# Reshaping a minibinder against ketohydroxyglutarate aldolase

The binder covers a patch of strands, flanking helices and loops on ketohydroxyglutarate aldolase from Actinopolyspora, a surface that mixes hydrophobic and acidic side chains. The binder has 93 residues and leans on this patch with its first two helices.

Target sequence: MSDRIVVTLDDEGAADIASVSEELRRTGMHVDQVLEELGVITGSLGQADFAGLRGIRGIASVDTEETFGIP

Starting binder: SDELLERALEVIEEAKENGDYELARIAVFAFRNRFKRKVEAKEGEVDARFKERADDYFGQFFASFAKDEKSPEFLEAIIDNLRDLLEEFERLQ

Backbone model:
């Protein structure tokens, strides 16, 4: 079982991934990996909630690792 | 944009060469999310049957991945199919 989440950035967010990463942390997310080439940030939800994360400018989607296996 | 879609395909190729199936899985997921946003942005211009086929196609991909059928041949097929899907989308515009 995993609480891992994957944050997929849009073009705006990917161009400034460090700022998006910082904002995710400020919202309460625990950031594990910043995959600049993909424009993806992985980690766990921590104290954040999905609505808060999805409201950050530059984010295309926020998904749990559990959704990777079966859409 | 198309740049990030192409970058995802490149990352899948690198992951195949390195045997990094977790990175490949993340890259396919990123491609799917961005591709679906592109299709949704063109909803009035894109055949509904294409959208249905694309959704089915991604569902089948992730179901196969969940069965632990990980191999370079599997990743090569994914890359080819994603490229075909993108090319078909571009033809429909």
């Amino acid at each position: 079982m995993s609480d891992r989440i994957v944050v997929t950035l849009d073009d705006e967010g990917a161009a400034d991934i460090a700022s998006v990463s910082e904002e995710l942390r400020r919202t309460g997310m625990h950031v594990d990996q910043v995959l600049e080439e993909l424009g993806v940030i992985t980690g766990s939800l921590g104290q954040a909630d999905f609505a808060g994360l999805r409201g950050i400018r530059g984010i295309a989607s926020v998904d749990t690792e559990e959704t990777f296996g079966i859409p | 944009s198309d740049e990030l879609l192409e970058r995802a395909l490149e990352v899948i190729e690198e992951a195949k060469e390195n045997g990094d199936y977790e990175l490949a899985r993340i890259a396919v997921f990123a491609f799917r999310n961005r591709f679906k946003r592109k299709v949704e942005a063109k909803e009035g211009e894109v055949d509904a049957r294409f959208k249905e086929r694309a959704d089915d196609y991604f569902g089948q991909f992730f179901a196969s991945f969940a069965k632990d059928e990980k191999s370079p041949e599997f990743l090569e097929a994914i890359i080819d199919n994603l490229r075909d899907l993108l090319e078909e989308f571009e033809r429909l515009q």

All structures and binding effects here are predictions, not experimental measurements. Each trial makes one or more swaps in the template, the best binder so far, and is compared with it. Residues belong to the binder unless marked as the target's.

## Trial 1: p.Arg25Gln/p.Arg34Lys

Arg25 rests on target Phe68, while Arg34 lies against target Thr8 and hydrogen-bonds to the target backbone at Leu9, Leu38 and Gly39. What do glutamine and lysine do here?

Result: Predicted affinity falls. Gln25 only grazes target Phe68, and Lys34 holds no lasting contact. Lysine probably cannot reproduce arginine's spread of hydrogen bonds, though either swap could be responsible.

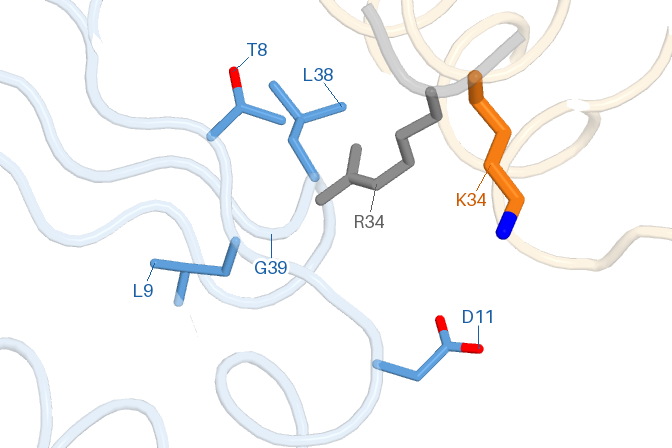
The p.Arg34Lys swap beside target Thr8, Leu9, Leu38 and Gly39, with the old side chain gray, the new one orange and target residues blue. The close-ups each come from a single predicted structure, whose polar contacts are dashed; some don't hold up in repeat predictions, and the text doesn't count them.

## Trial 2: p.Arg7Asn/p.Arg32Glu

Arg7, in helix 1, lies against target Glu37; Arg32, in helix 2, has no stable partner. What follows from replacing both?

Result: The pair is predicted to bind far better and becomes the template. Asn7 hydrogen-bonds to the backbone of target Glu37, and Glu32 brushes target Gly69. The binder shifts, bringing Ala30 onto target Leu38, Arg34 into a salt bridge with target Asp11, and Arg37 to the backbone of target Leu9. This reseating may explain the gain, which neither swap can claim alone.

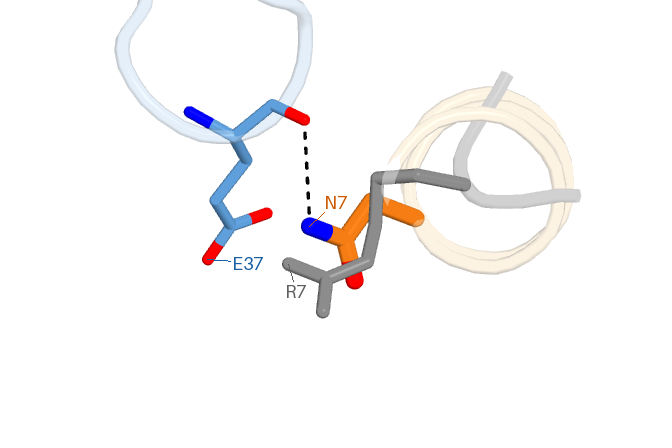
The p.Arg7Asn swap beside target Glu37.

## Trial 3: p.Lys36Arg/p.Glu52Lys

Neither Lys36 nor Glu52 keeps a contact with the target. Do arginine and lysine change anything?

Result: Predicted affinity is essentially unchanged, and the template stays. Neither new side chain finds a lasting partner.

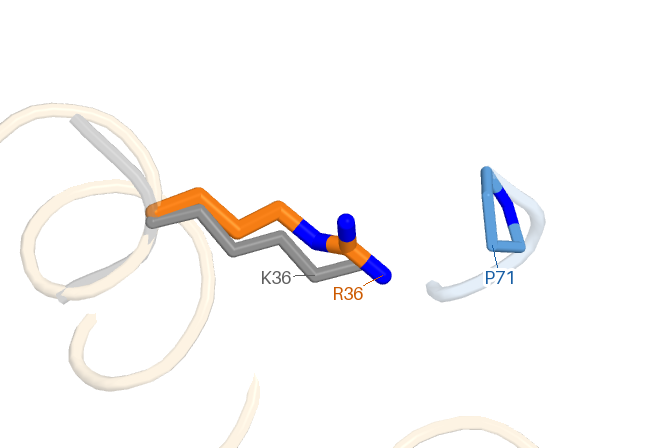
The p.Lys36Arg swap with target Pro71.

## Trial 4: p.Ala8Leu/p.Asn33His

Ala8 grazes target Leu38; Asn33 sits on target Thr8 and hydrogen-bonds to target Ser61. How do larger residues fare?

Result: The variant underperforms badly in silico. No reliable bound arrangement emerges, so crowding at either position is only a guess.

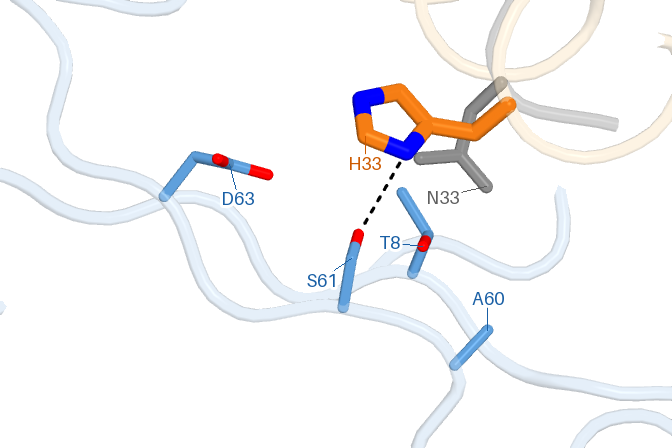
The p.Asn33His swap near target Thr8, Ser61 and Asp63.

## Trial 5: p.Arg37Tyr

Arg37 hydrogen-bonds to the backbone of target Leu9 and rests on target Ala60. What does tyrosine do in its place?

Result: The modelled interaction gets weaker. Tyr37 touches and hydrogen-bonds to target Asp11 instead, and a salt bridge between Arg25 and target Glu65 disappears. The new bond apparently does not repay these losses.

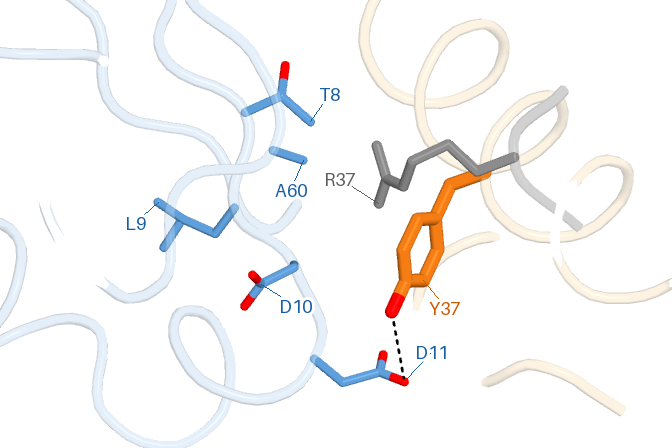
The p.Arg37Tyr swap near target Leu9, Asp11 and Ala60.

## Trial 6: p.Phe29His

Phe29 covers target Val6, Asp63, Phe68 and Gly69. How does a smaller, polar ring compare?

Result: It performs about equally in silico and is not kept. His29 leaves target Gly69 but hydrogen-bonds to target Asp63. With small changes elsewhere, gains and losses seem to cancel.

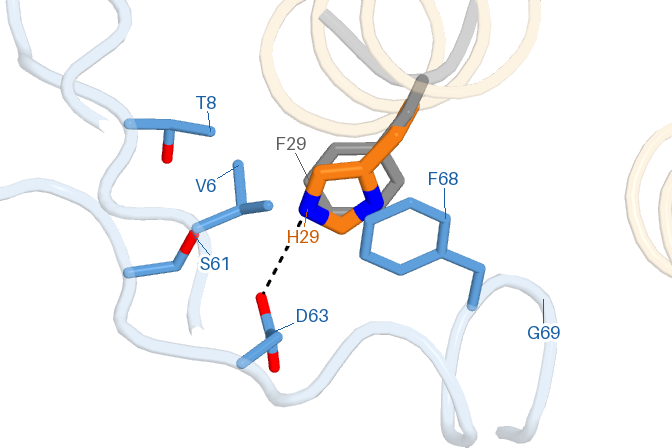
The p.Phe29His swap among target Val6, Asp63, Phe68 and Gly69.

## Trial 7: p.Ala30Tyr

Ala30 sits against target Leu38. What happens with tyrosine here?

Result: The swap is computed to be strongly unfavorable, leaving no dependable docking. The space that fits a methyl group is probably too tight for a ring.

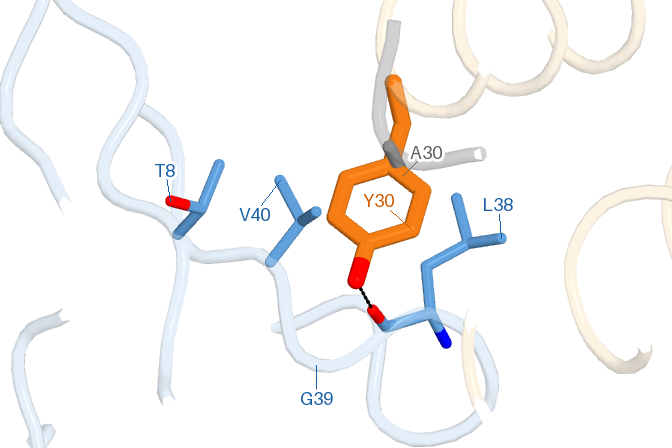
The p.Ala30Tyr swap near target Leu38, Gly39 and Val40.

## Trial 8: p.Asn33Leu/p.Gly59Glu

Asn33 meets target Thr8 and Ser61, whereas Gly59, in helix 3, has no regular contact. What do leucine and glutamate bring?

Result: The pair is predicted to bind worse. Leu33 stays on target Thr8 but cannot hydrogen-bond to target Ser61, and Glu59 reaches target Pro71. Arg34 trades its salt bridge for backbone bonds and Ala30 leaves target Leu38, suggesting a less favorable seating.

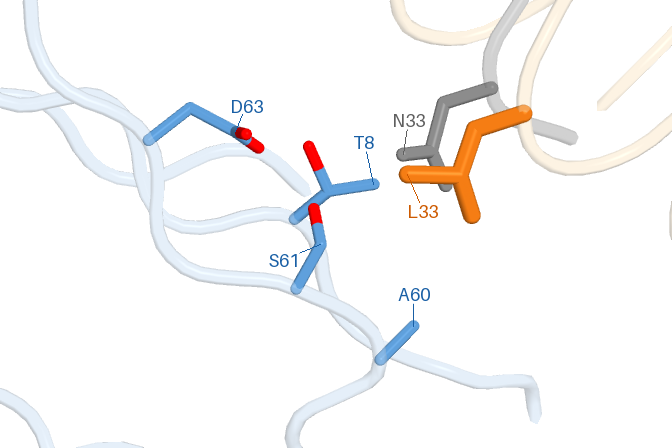
The p.Asn33Leu swap near target Thr8 and Ser61.

## Trial 9: p.Ala8Glu/p.Arg37Ile

Ala8 is just within reach of target Leu38, and Arg37 engages target Leu9 and Ala60. How do an acid and a branched hydrophobe compare?

Result: Predicted affinity falls sharply. Glu8 presses on target Leu38, Ile37 scarcely reaches target Ala60, and Arg34 loses its salt bridge. Charge against a hydrophobic residue and the missing arginine are both plausible causes.

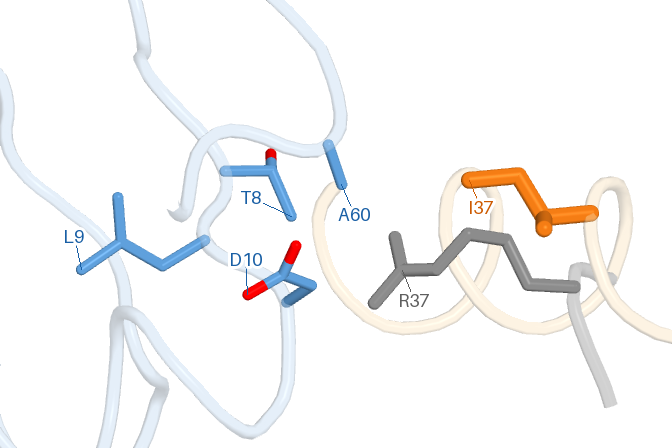
The p.Arg37Ile swap near target Leu9 and Ala60.

## Trial 10: p.Glu32Thr/p.Arg34Glu

Glu32 skims target Gly69, and Arg34 pairs with target Asp11. What comes of threonine at one and the opposite charge at the other?

Result: The modelled interaction gets much weaker. Neither new residue holds a contact, and Asn33 and Arg37 lose hydrogen bonds. Repulsion between Glu34 and target Asp11 is the likeliest cause, though it is not tested alone.

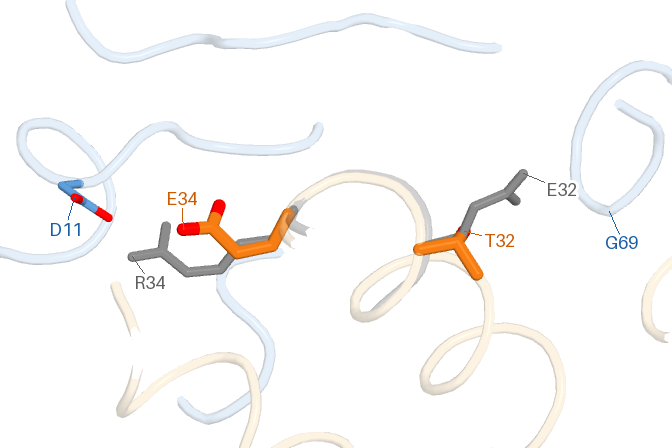
The p.Glu32Thr/p.Arg34Glu swaps with target Gly69 and Asp11.

## Trial 11: p.Glu22Met/p.Ile26Thr

Glu22 lies near the like-charged target Glu65. Ile26 lightly touches target Gln33, Leu35, Leu38, Val40, Thr42 and Phe68. How do methionine and threonine fare?

Result: The variant is predicted to bind far worse. Met22 grazes target Glu65, and Thr26 no longer reaches target Gln33 or Phe68. A smaller, polar residue in this largely hydrophobic hollow may cost more than relieving the repulsion gains.

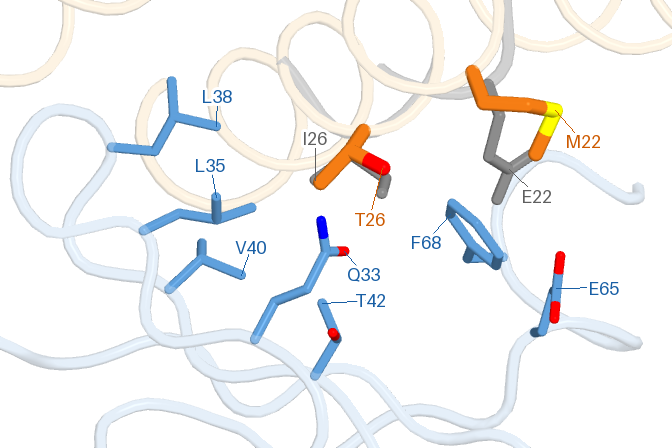
The p.Glu22Met/p.Ile26Thr swaps near target Leu35, Leu38, Val40, Glu65 and Phe68.

## Trial 12: p.Arg25Lys/p.Phe29His

Arg25 binds target Glu65 by a salt bridge and a backbone hydrogen bond, and rests on target Phe68. Phe29 covers target Val6, Asp63, Phe68 and Gly69. What do lysine and histidine do together?

Result: The pair outperforms the template in silico and replaces it. Lys25 keeps the salt bridge and packing, His29 keeps all but target Gly69, and Asn33 gains a hydrogen bond to target Thr8. Histidine alone is neutral, which points to lysine or the combination, but the contacts offer no clear explanation.

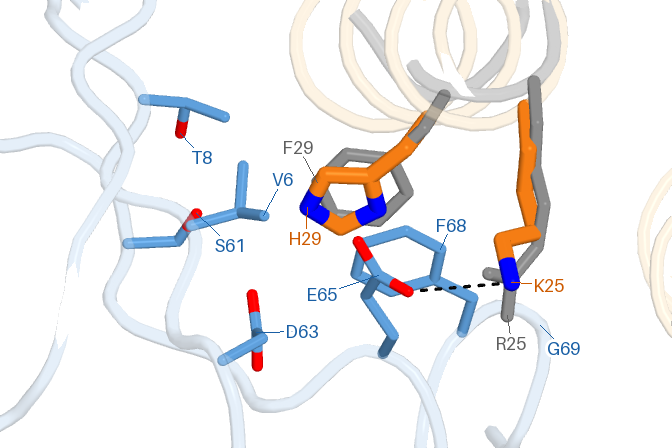
The p.Arg25Lys/p.Phe29His swaps near target Val6, Asp63, Glu65 and Phe68.

## Trial 13: p.Lys25Asn/p.Phe62Ile

Lys25 engages target Glu65 and Phe68; Phe62, in helix 3, lies on target Phe68 and Gly69. What do asparagine and isoleucine change?

Result: Predicted affinity drops. Asn25 moves to target Ile70, and Ile62 has no lasting contact. The lost salt bridge and aromatic packing may both matter.

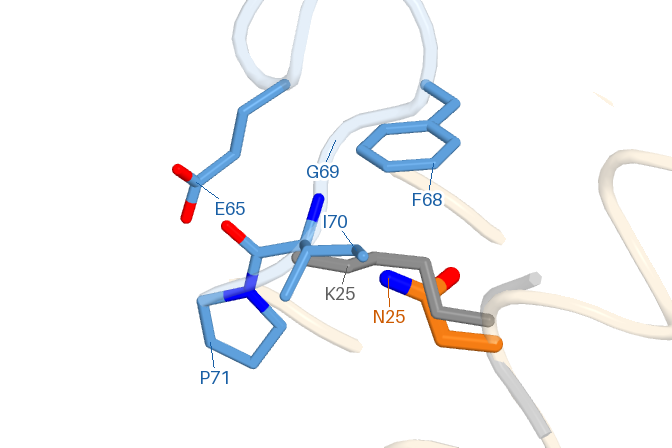
The p.Lys25Asn swap near target Glu65, Phe68 and Ile70.

## Trial 14: p.Leu4Phe/p.Lys25Ala

Leu4 skims target Ala14 and the target stretch from Glu36 to Gly39, while Lys25 meets target Glu65 and Phe68. What happens when one grows and the other shrinks?

Result: The combination is computed to be unfavorable. Phe4 settles against target Ala14, Glu37 and Leu38, but Ala25 touches only target Ile70. The added packing may not offset the missing salt bridge.

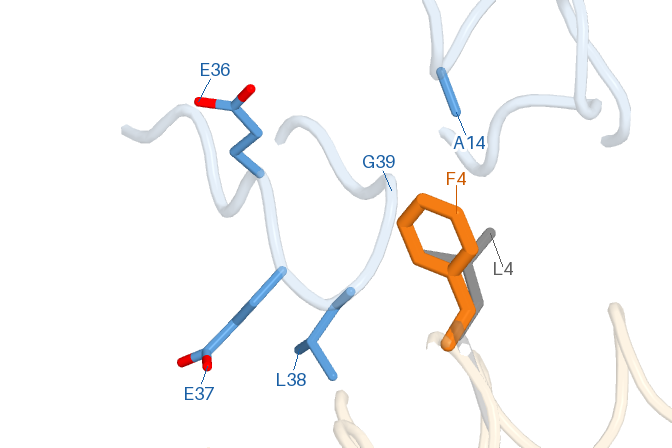
The p.Leu4Phe swap near target Ala14, Glu37 and Leu38.

## Trial 15: p.Arg37Pro/p.Phe62Met

Arg37 contacts target Leu9 and Ala60, and Phe62 contacts target Phe68 and Gly69. How do proline and methionine compare?

Result: Predicted affinity falls steeply. Pro37 loses touch with the target, Met62 keeps only target Phe68, and Lys25 loses its salt bridge. Besides removing arginine's contacts, proline may distort helix 2.

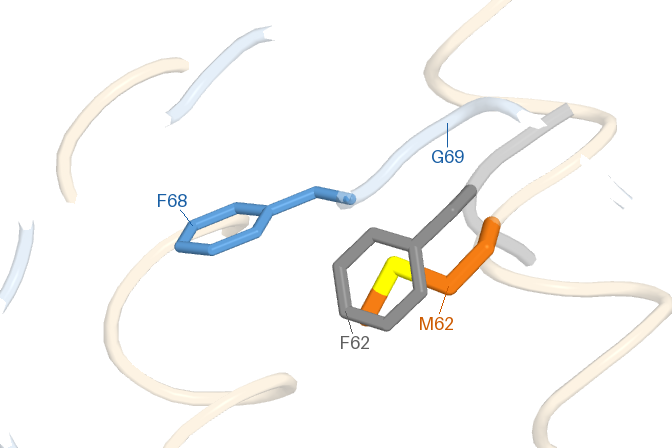
The p.Phe62Met swap beside target Phe68 and Gly69.

## Trial 16: p.Lys36Arg

Lys36 still has no stable partner. What does arginine do by itself on the present template?

Result: The modelled interaction gets stronger, making this the new template. Arg36 rests on target Pro71, both it and Glu32 hydrogen-bond to the backbone of target Gly69, and His29 bonds to target Asp63. Arginine's reach seems to secure the target's terminal loop. It finds no such contacts in trial 3, on an earlier template and alongside p.Glu52Lys, so context appears to matter.

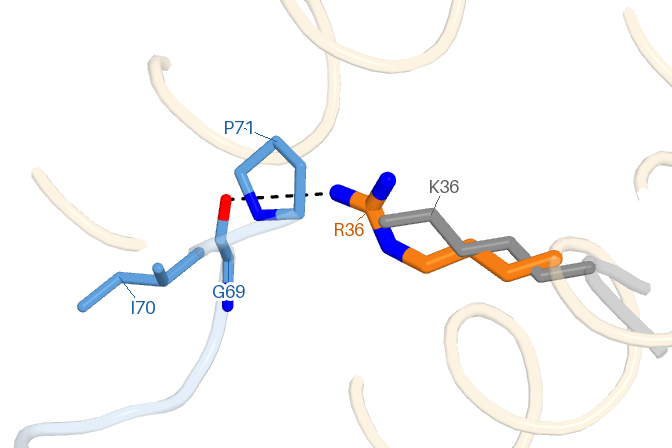
The p.Lys36Arg swap beside target Gly69, Ile70 and Pro71.

## Trial 17: p.Phe62Tyr

Phe62 lies on target Phe68 and Gly69. What difference does a hydroxyl make?

Result: This variant underperforms in silico. Tyr62 keeps both contacts, but Glu32 and Arg36 lose their bonds to target Gly69. The hydroxyl may unsettle that loop.

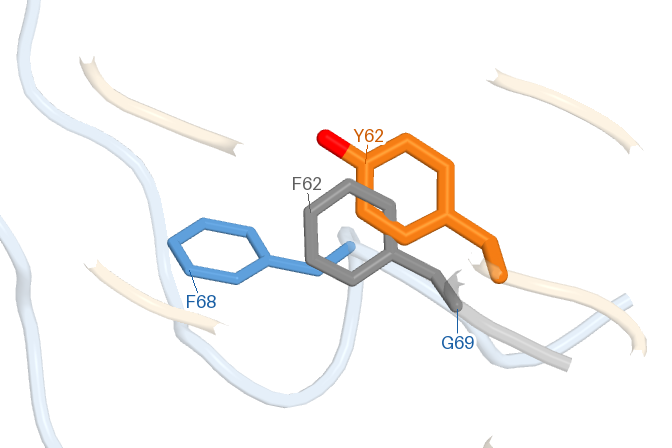
The p.Phe62Tyr swap beside target Phe68 and Gly69.

## Trial 18: p.Asp55Ala/p.Phe58Tyr

In helix 3, Asp55 rests on target Pro71 and Phe58 brushes target Gly69. How do alanine and tyrosine fare?

Result: The pair is predicted to bind worse. Ala55 loses its contact, while Tyr58 still only skims target Gly69. Both hydrogen bonds to that glycine vanish again, suggesting that helix 3 helps position the loop.

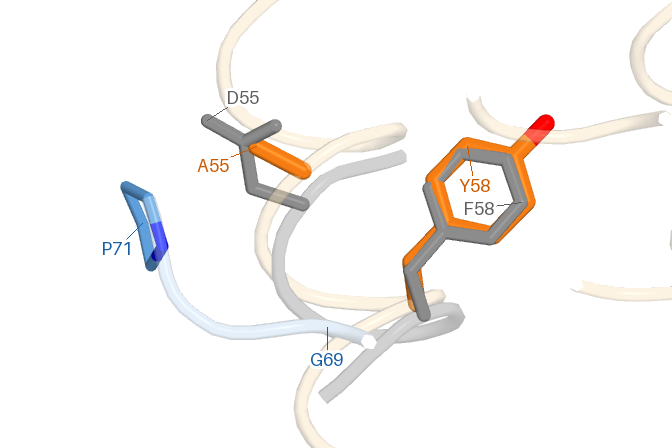
The p.Asp55Ala/p.Phe58Tyr swaps near target Pro71 and Gly69.

## Trial 19: p.His29Val/p.Asn33Gln

His29 touches target Val6, Asp63 and Phe68, hydrogen-bonding to the aspartate. Asn33 sits on target Thr8 and bonds to target Ser61. What do valine and glutamine do?

Result: Predicted affinity holds about level, and the template stays. Val29 lies on target Val6 and Phe68, and Gln33 on target Thr8 and Ser61. Both hydrogen bonds go, so packing seems sufficient here.

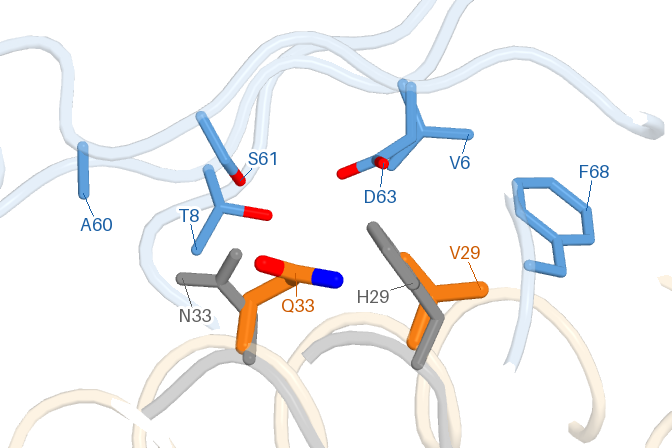
The p.His29Val/p.Asn33Gln swaps near target Val6, Thr8, Ser61, Asp63 and Phe68.

## What this target wants from a binder

The best design comes from trial 16 and carries p.Arg7Asn/p.Arg25Lys/p.Phe29His/p.Arg32Glu/p.Lys36Arg. It has a confidently modelled interface and is predicted to bind far better than the starting binder.

Final binder: SDELLENALEVIEEAKENGDYELAKIAVHAFENRFRRKVEAKEGEVDARFKERADDYFGQFFASFAKDEKSPEFLEAIIDNLRDLLEEFERLQ

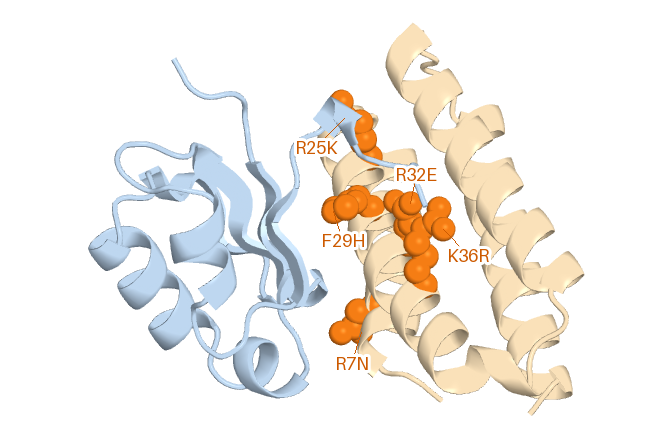
The final complex, with the target pale blue, the binder pale orange and side chains that differ from the start as orange spheres.

Helix 2 carries most of the interface. The predictions favor positive residues facing the target's acids, Lys25 at target Glu65 and Arg34 at target Asp11, along with Arg37 beside target Ala60. Around target Leu38, they favor a small Ala30 and a hydrophobic Ile26. Positions 29 and 33 allow some variety: phenylalanine or histidine at 29, or valine there paired with glutamine at 33.

At the edges, the predictions favor Asn7 against the backbone of target Glu37, a swap tested only together with Glu32. The target's loop from Phe68 to Pro71 appears best held by hydrogen bonds from Glu32 and Arg36 and packing from Asp55 and Phe62.

The clearest things to avoid, by these predictions, are a bulky ring at 30 and tyrosine at 37 or 62. Paired swaps also warn, less directly, against enlarging Ala8, removing the charge at 25, making position 26 polar, putting leucine or histidine at 33, and replacing Arg34.